Student: A phenylalanine sits on a strand at the heart of this site. The target is a cysteine-rich CPCC domain-containing protein from Pseudomonadaceae.

Target sequence: MFACPCCGYFSLSSSASYEICSVCFWEDDGVRDEHTVSGPNQATLATARQNLAEFGACDLASVDRVDRQARERYRAPEAPVD

Starting nanobody, numbered sequentially along the chain: QVQLVESGGGLVQAGGSLRLSCAASGSIASFYGPGWYRQAPGKQRELVAAIRANGQLKYADSVKGRFTLSRDNAKNTVYLQMNSLKPEDTAVYYCNVFLGENYWGQGTQVTVSS

A model of the two together, with the target as the first chain:
């Protein structure tokens, strides 16, 4: 399993393959830089991480698209990056 | 709960065509990110084609111009038309959709012989 670049949970079965994270709904298009706009997400990681902290998903539209129990099924984030 | 029914795989000669179908069944109103992935022996699973959450089509560079992804929203079905098949396209092809979680089909074998 691979870590989601937005939430850090090991929720992805592959890396940079456009898989959607079950925890936060971030689509992993390979963007890793905080300030690069991700095409499928139409947001930066900086913004998505702030949204995750505020309301539990990478954006407001995704709040009802995530599985709230996914955090129980996947390994939690390791040490913070940066 | 989403159940996926895949069809259309098989053995084909190089230069031939196949059409894969993936139908979602059960009580589903809609799904996100429907697409096809493939995995050859000893390799990581890779994206082949998907409808991104914003509705745009994404293709792997290796299949552009040869493969066409389409969707029938009324039937909750995604199709992959594979033309000009090459031996390098040999893999197990997996359908993927997202609805609260990622759902994967059991995979369908595509074998392209020279």
């Amino acid at each position: 399993m691979f870590a989601c670049p937005c939430c850090g949970y090991f929720s992805l079965s592959s890396s940079a393959s456009y898989e959607i994270c079950s925890v936060c709904f971030w689509e992993d298009d390979g963007v890793r830089d905080e300030h690069t706009v991700s095409g499928p997400n139409q947001a930066t990681l900086a913004t998505a991480r702030q949204n995750l902290a505020e309301f539990g998903a990478c954006d407001l539209a995704s709040v009802d698209r995530v599985d709230r129990q996914a955090r129980e099924r996947y390994r939690a984030p390791e040490a913070p990056v940066d | 709960q989403v159940q996926l029914v895949e069809s259309g795989g098989g053995l084909v000669q190089a230069g031939g065509s196949l059409r894969l179908s993936c139908a979602a069944s059960g009580s589903i109103a809609s799904f996100y990110g429907p697409g096809w992935y493939r995995q050859a022996p000893g390799k990581q699973r890779e994206l082949v084609a998907a409808i991104r959450a914003n509705g745009q089509l994404k293709y792997a560079d290796s299949v552009k111009g040869r493969f066409t992804l389409s969707r029938d929203n009324a039937k909750n079905t995604v199709y992959l038309q594979m033309n000009s098949l090459k031996p390098e396209d040999t893999a197990v092809y997996y359908c993927n959709v997202f609805l609260g979680e990622n759902y994967w089909g059991q995979g369908t074998q595509v074998t392209v012989s020279s």

What meets that ring?

Tutor: The target's Phe25 lies against the binder's Tyr32 in CDR1 and Phe98 in CDR3. All structures and binding changes here are computed, and none is confirmed by measurement.

Student: Would you expect Asn102Gln, in CDR3, to destabilise the complex?

Tutor: Yes, it is likely destabilised severely. Asn102 hydrogen-bonds to the backbone of the target's Ile20, while the variant has no reliable pose. Glutamine keeps the amide, but its extra carbon may overshoot a partner held in a strand.

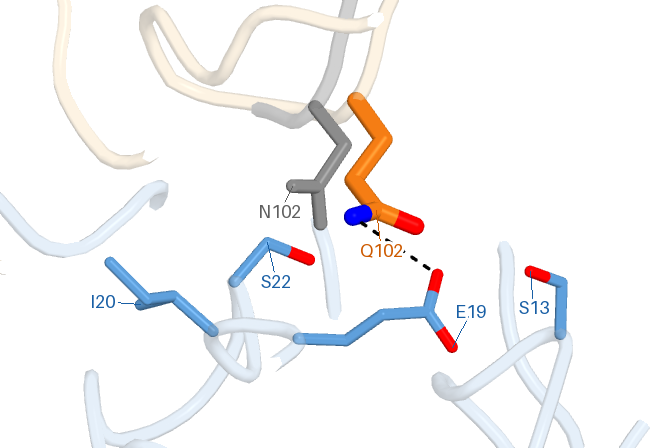
Asn102Gln near the target's Glu19, Ile20 and Ser22, with the old side chain gray, the new one orange and target residues blue. These views use one predicted model apiece and draw its polar contacts as dashes; the discussion ignores those that don't recur across predictions.

Student: Judge Phe98Tyr: does binding drop?

Tutor: Yes, it is predicted to drop. Phe98 rests against the target's Ile20, Cys21, Ser22 and Phe25. The variant cannot be placed confidently, but a hydroxyl may be awkward on this largely nonpolar patch.

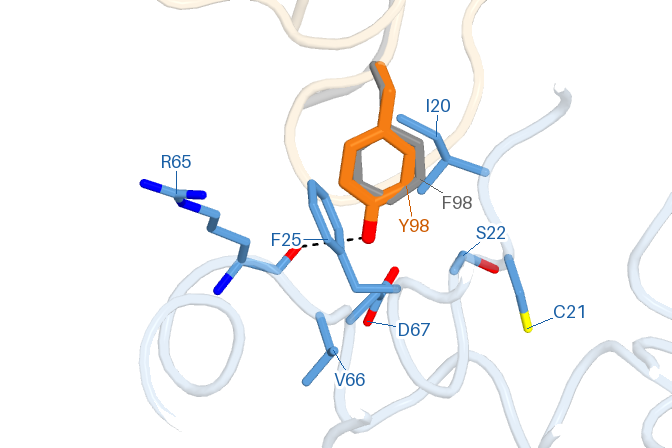
Phe98Tyr with the target's Ile20, Cys21, Ser22 and Phe25.

Student: Say we put Pro34Leu into CDR1. Gain, loss, or no real change?

Tutor: A predicted gain, and it becomes the running best. Neither residue touches the target consistently, and the binder's Tyr32 actually loses its hydrogen bond to the target's Arg65. The contacts don't explain the improvement.

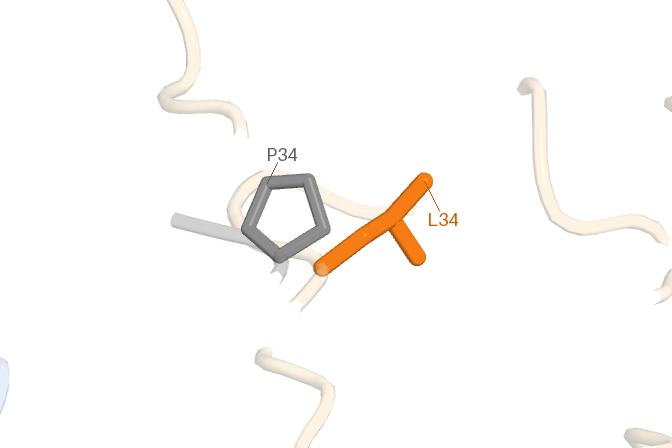
Pro34Leu, with no target residue close enough to be drawn.

Student: What is the net effect of Gly100Trp in CDR3?

Tutor: A large predicted loss. Gly100 only grazes the target's Ser22, Arg65, Asp67 and Arg73, and the variant finds no dependable pose. There may be little room here, or the loop may need glycine's flexibility.

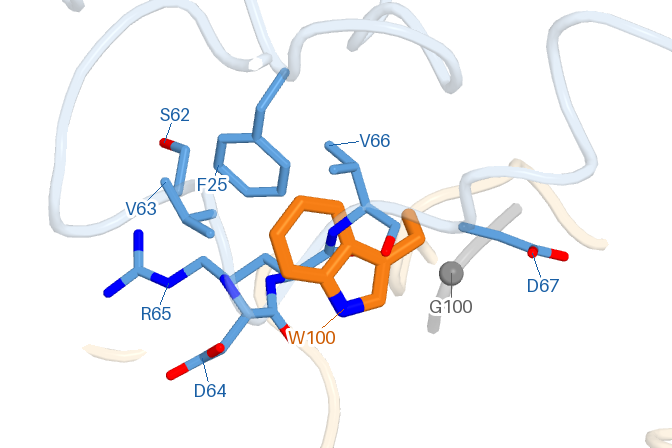
Gly100Trp laid onto the earlier design's pose, near the target's Arg65, Val66 and Asp67.

Student: Next door, does Glu101Tyr bind more tightly than the running best?

Tutor: No, far less tightly in the prediction. Glu101 forms a salt bridge with the target's Arg73, hydrogen-bonds to Ser22 and Tyr74, and leans on Tyr74. With tyrosine the pose is uncertain, plausibly because a neutral ring cannot replace that carboxylate.

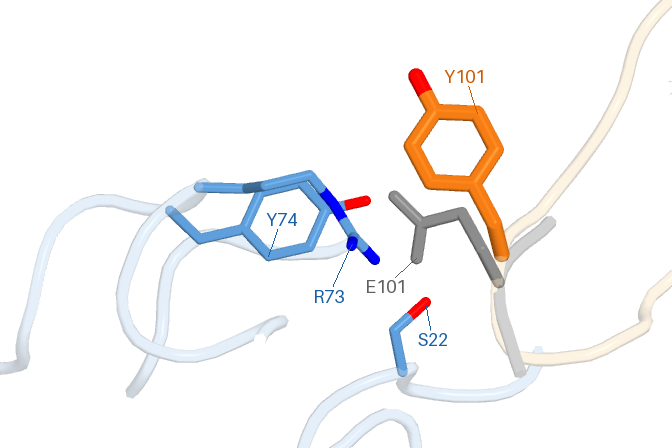
Glu101Tyr with the target's Ser22, Arg73 and Tyr74.

Student: Does Gly100Tyr leave binding intact?

Tutor: No, it is expected to impair it badly. Glycine's light touch again gives way to an unreliable pose. A smaller, more polar ring than tryptophan's still seems too much for this spot.

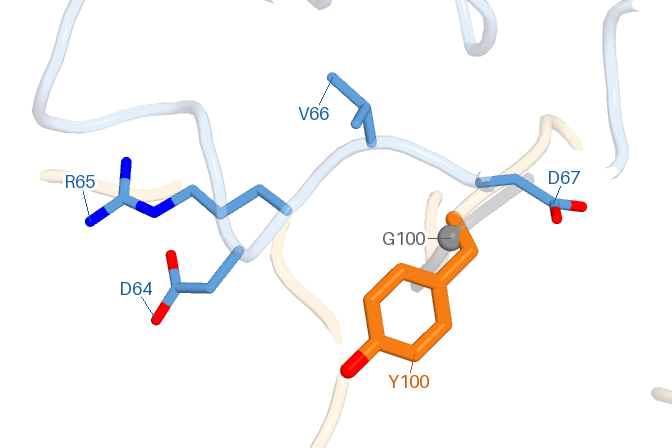
Gly100Tyr near the target's Asp64, Arg65, Val66 and Asp67.

Student: Would Tyr32Trp destabilise the complex?

Tutor: Yes, it is likely destabilised. Both rings lie against the target's Phe25 and Arg65, so the extra bulk wins no new partner. Meanwhile the binder's Arg52 loses contact with the target's Glu27, perhaps through a small shift in docking.

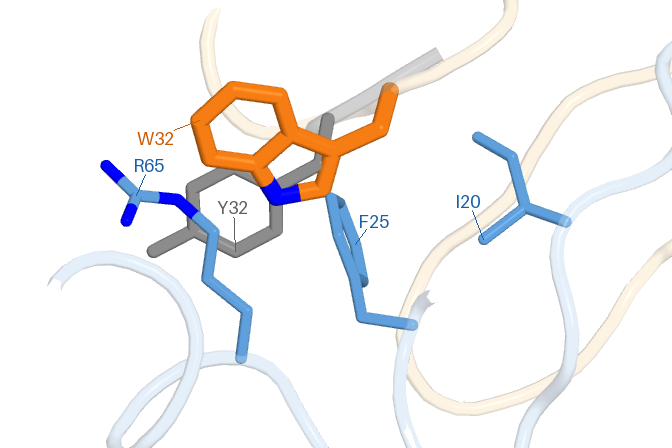
Tyr32Trp with the target's Ile20, Phe25 and Arg65.

Student: Judge Phe98Tyr again, now with Leu34 present. Does binding drop?

Tutor: Yes, the computed binding drops. Tyrosine keeps phenylalanine's contacts with the target's Ile20, Ser22 and Phe25 and adds a hydrogen bond to the Arg65 backbone, but the binder's Arg52 leaves the target's Glu27. The new bond may not repay the cost of taking a hydroxyl out of water.

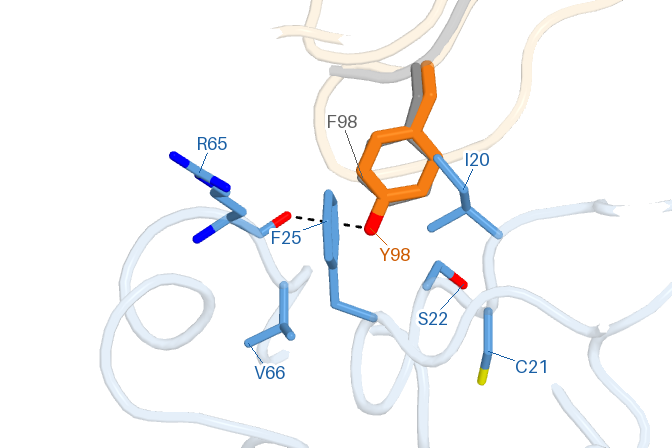
Phe98Tyr with the target's Ile20, Ser22, Phe25 and Arg65.

Student: Say we engineer Ala53Asp into CDR2. Gain, loss, or no real change?

Tutor: A large loss is predicted. Ala53 just brushes the target's Arg65, which might suggest a salt bridge, yet the aspartate variant has no convincing pose. Its charge or size may not suit the position.

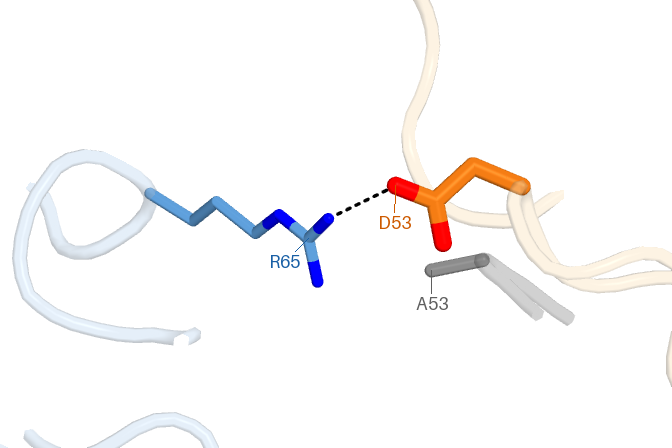
Ala53Asp beside the target's Arg65.

Student: What is the net effect of Asn102Ile?

Tutor: A steep loss in modelled binding. Isoleucine's side chain cannot make asparagine's hydrogen bond to the target's Ile20 backbone, and no trustworthy pose emerges. Nonpolar bulk is apparently no substitute.

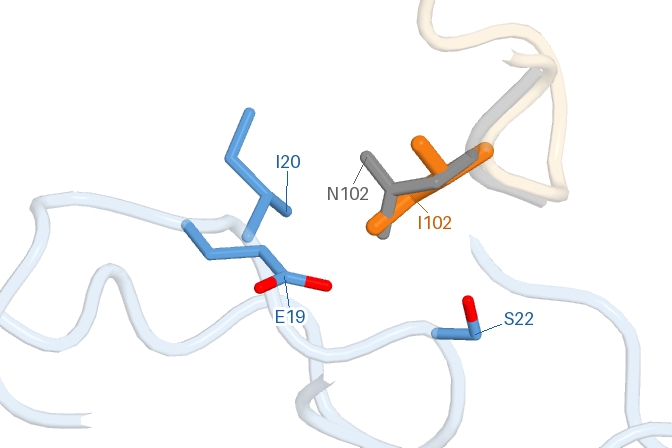
Asn102Ile laid onto the earlier design's pose, near the target's Glu19, Ile20 and Ser22.

Student: Does Asn102Phe bind more tightly than the running best?

Tutor: No, it is expected to bind much less tightly. The ring also gives up that hydrogen bond, and the placement is again unresolved. More surface probably cannot help where a precise polar contact is needed.

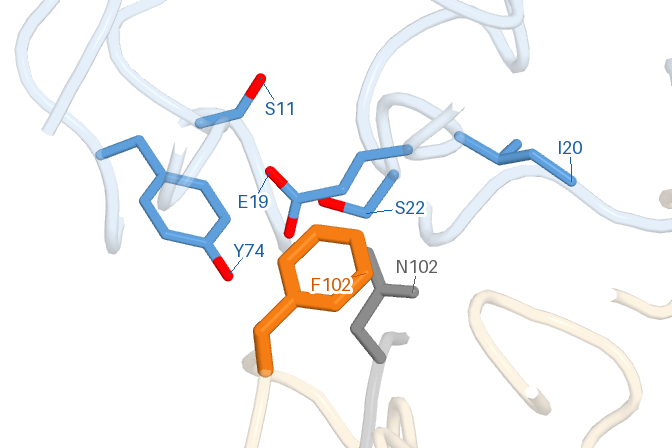
Asn102Phe near the target's Glu19, Ile20, Ser22 and Tyr74.

Student: Does Phe98Met leave binding intact?

Tutor: No, it impairs predicted binding. Methionine still reaches the target's Ser22 and Phe25 but lets go of Ile20. The binder's Trp104 gains contact with the target's Glu19, while Glu101 loses its hydrogen bond to the target's Tyr74. A flexible chain seems to cover this patch less well than a flat ring.

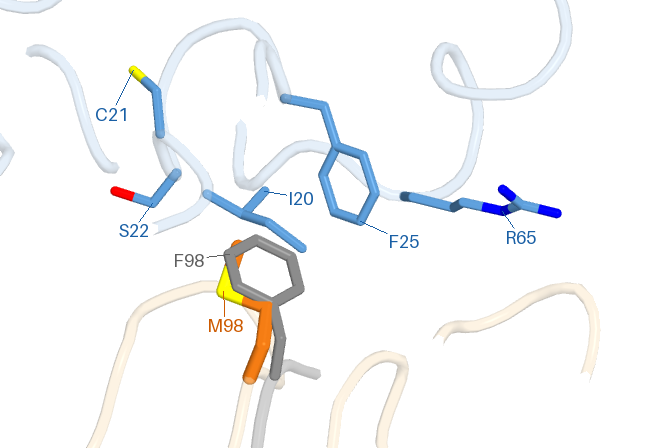
Phe98Met with the target's Ile20, Ser22 and Phe25.

Student: Would you expect Ala53Ser to destabilise the complex?

Tutor: No, it is likely stabilised, and this joins Leu34 in the running best. Alanine's faint contact with the target's Arg65 goes, and serine has no steady partner. The binder's Trp104 meets the target's Glu19, while Arg52 slips off the target's Glu27. Both shifts also occur in losing variants, so the cause is unclear.

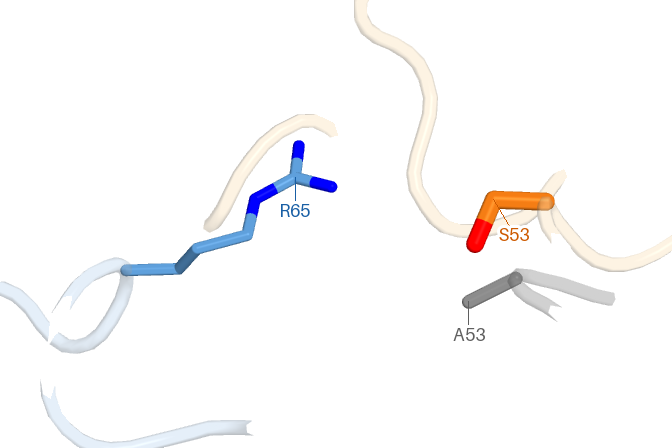
Ala53Ser near the target's Arg65.

Student: Judge Asn102Asp: does binding drop?

Tutor: Yes, sharply in the prediction. Asparagine bonds to the target's Ile20 backbone, but its near twin yields no secure pose. Aspartate lacks the amide's hydrogen-bond donor and brings negative charge near the target's Glu19. Together, the changes here suggest that both length and amide chemistry matter.

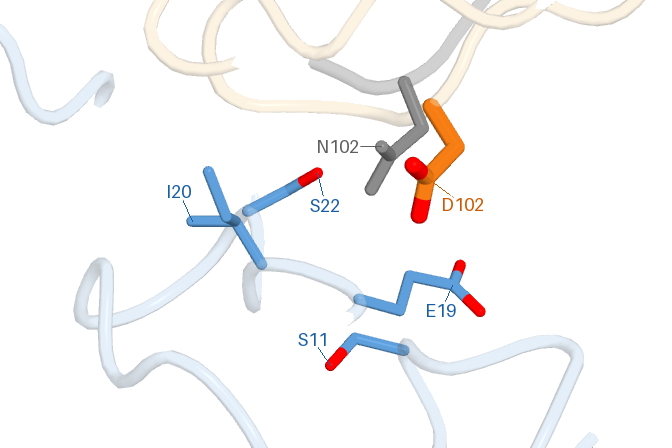
Asn102Asp laid onto the earlier design's pose, near the target's Glu19, Ile20 and Ser22.

Student: Say we make Phe98Ile. Gain, loss, or no real change?

Tutor: A large computed loss. Phenylalanine spans the target's Ile20, Cys21, Ser22 and Phe25, whereas the shorter, branched isoleucine gives no credible pose. Being hydrophobic is apparently not enough without the right shape.

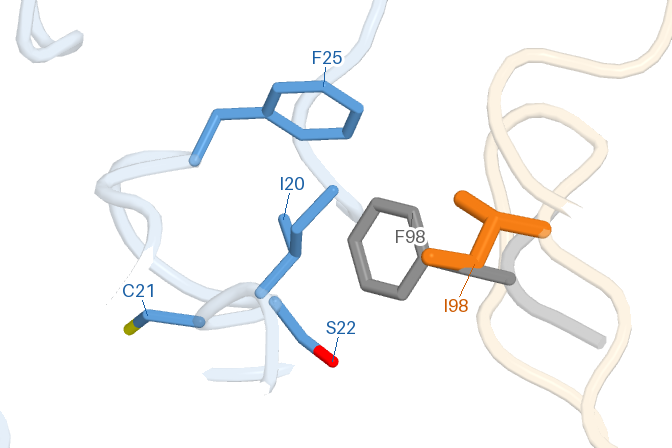
Phe98Ile with the target's Ile20, Cys21, Ser22 and Phe25.

Student: What is the net effect of Lys58Arg in CDR2?

Tutor: A net gain in predicted binding, so the running best takes it on. Both side chains lie against the target's Tyr18. Arginine keeps the positive charge, and its flat guanidinium may sit better on the ring, though no new contact confirms that.

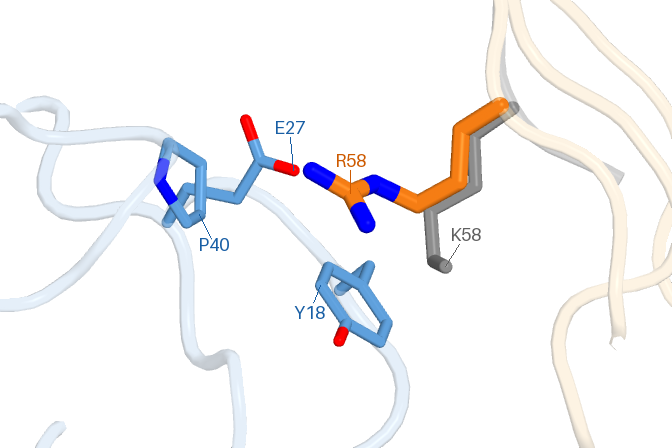
Lys58Arg with the target's Tyr18, Glu27 and Pro40.

Student: Does Leu99Ser, in CDR3, bind more tightly than the running best?

Tutor: No, less tightly by prediction. Leucine skims the target's Arg65, while serine makes no lasting contact. The binder's Tyr32 gains a hydrogen bond to Arg65, and Arg52 and Ser53 meet the target's Tyr18 and Phe25 respectively. But the binder's Ser30 loses its backbone hydrogen bond to Arg65, and Tyr32 and Trp104 part from the target's Ile20 and Glu19 respectively. Leucine may help hold the loops in place.

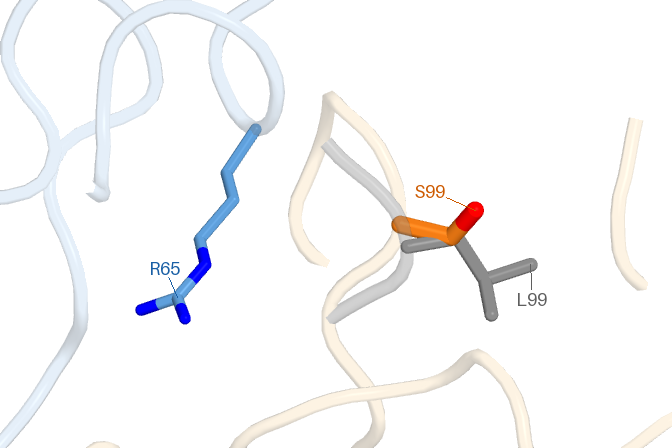
Leu99Ser near the target's Arg65.

Student: Which design comes out best over all these steps?

Tutor: The one carrying Pro34Leu, Ala53Ser and Lys58Arg. It is predicted to bind far better than the start, with moderate confidence in its interface.

Final sequence: QVQLVESGGGLVQAGGSLRLSCAASGSIASFYGLGWYRQAPGKQRELVAAIRSNGQLRYADSVKGRFTLSRDNAKNTVYLQMNSLKPEDTAVYYCNVFLGENYWGQGTQVTVSS

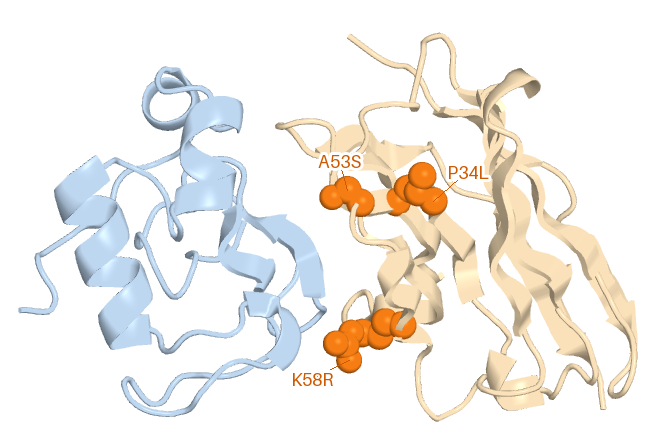
The final complex, with the target pale blue, the binder pale orange and the side chains that differ from the start as orange spheres.

Student: So what does this target want from a binder?

Tutor: The predictions favor Phe98 and Tyr32 over the target's Ile20 and Phe25, Asn102's short amide against the Ile20 backbone, and Glu101's acid beside the target's Arg73, Ser22 and Tyr74. They prefer arginine at binder position 58, against the target's Tyr18. Leu34, Ser53 and Leu99 are favored too, perhaps indirectly.

The modelled interface also uses binder residues that no step tests: Ser30 bonds to the target's Arg65, Arg52 pairs with Glu27, and the framework's Tyr37, Arg45, Leu47 and Trp104 meet the target's Ser13 and Ser17 to Glu19.

On the binder, the predictions argue against rings at 100, 101 or 102, a larger ring at 32, aspartate at 53 and serine at 99. Even close substitutes for Phe98 and Asn102 are disfavored.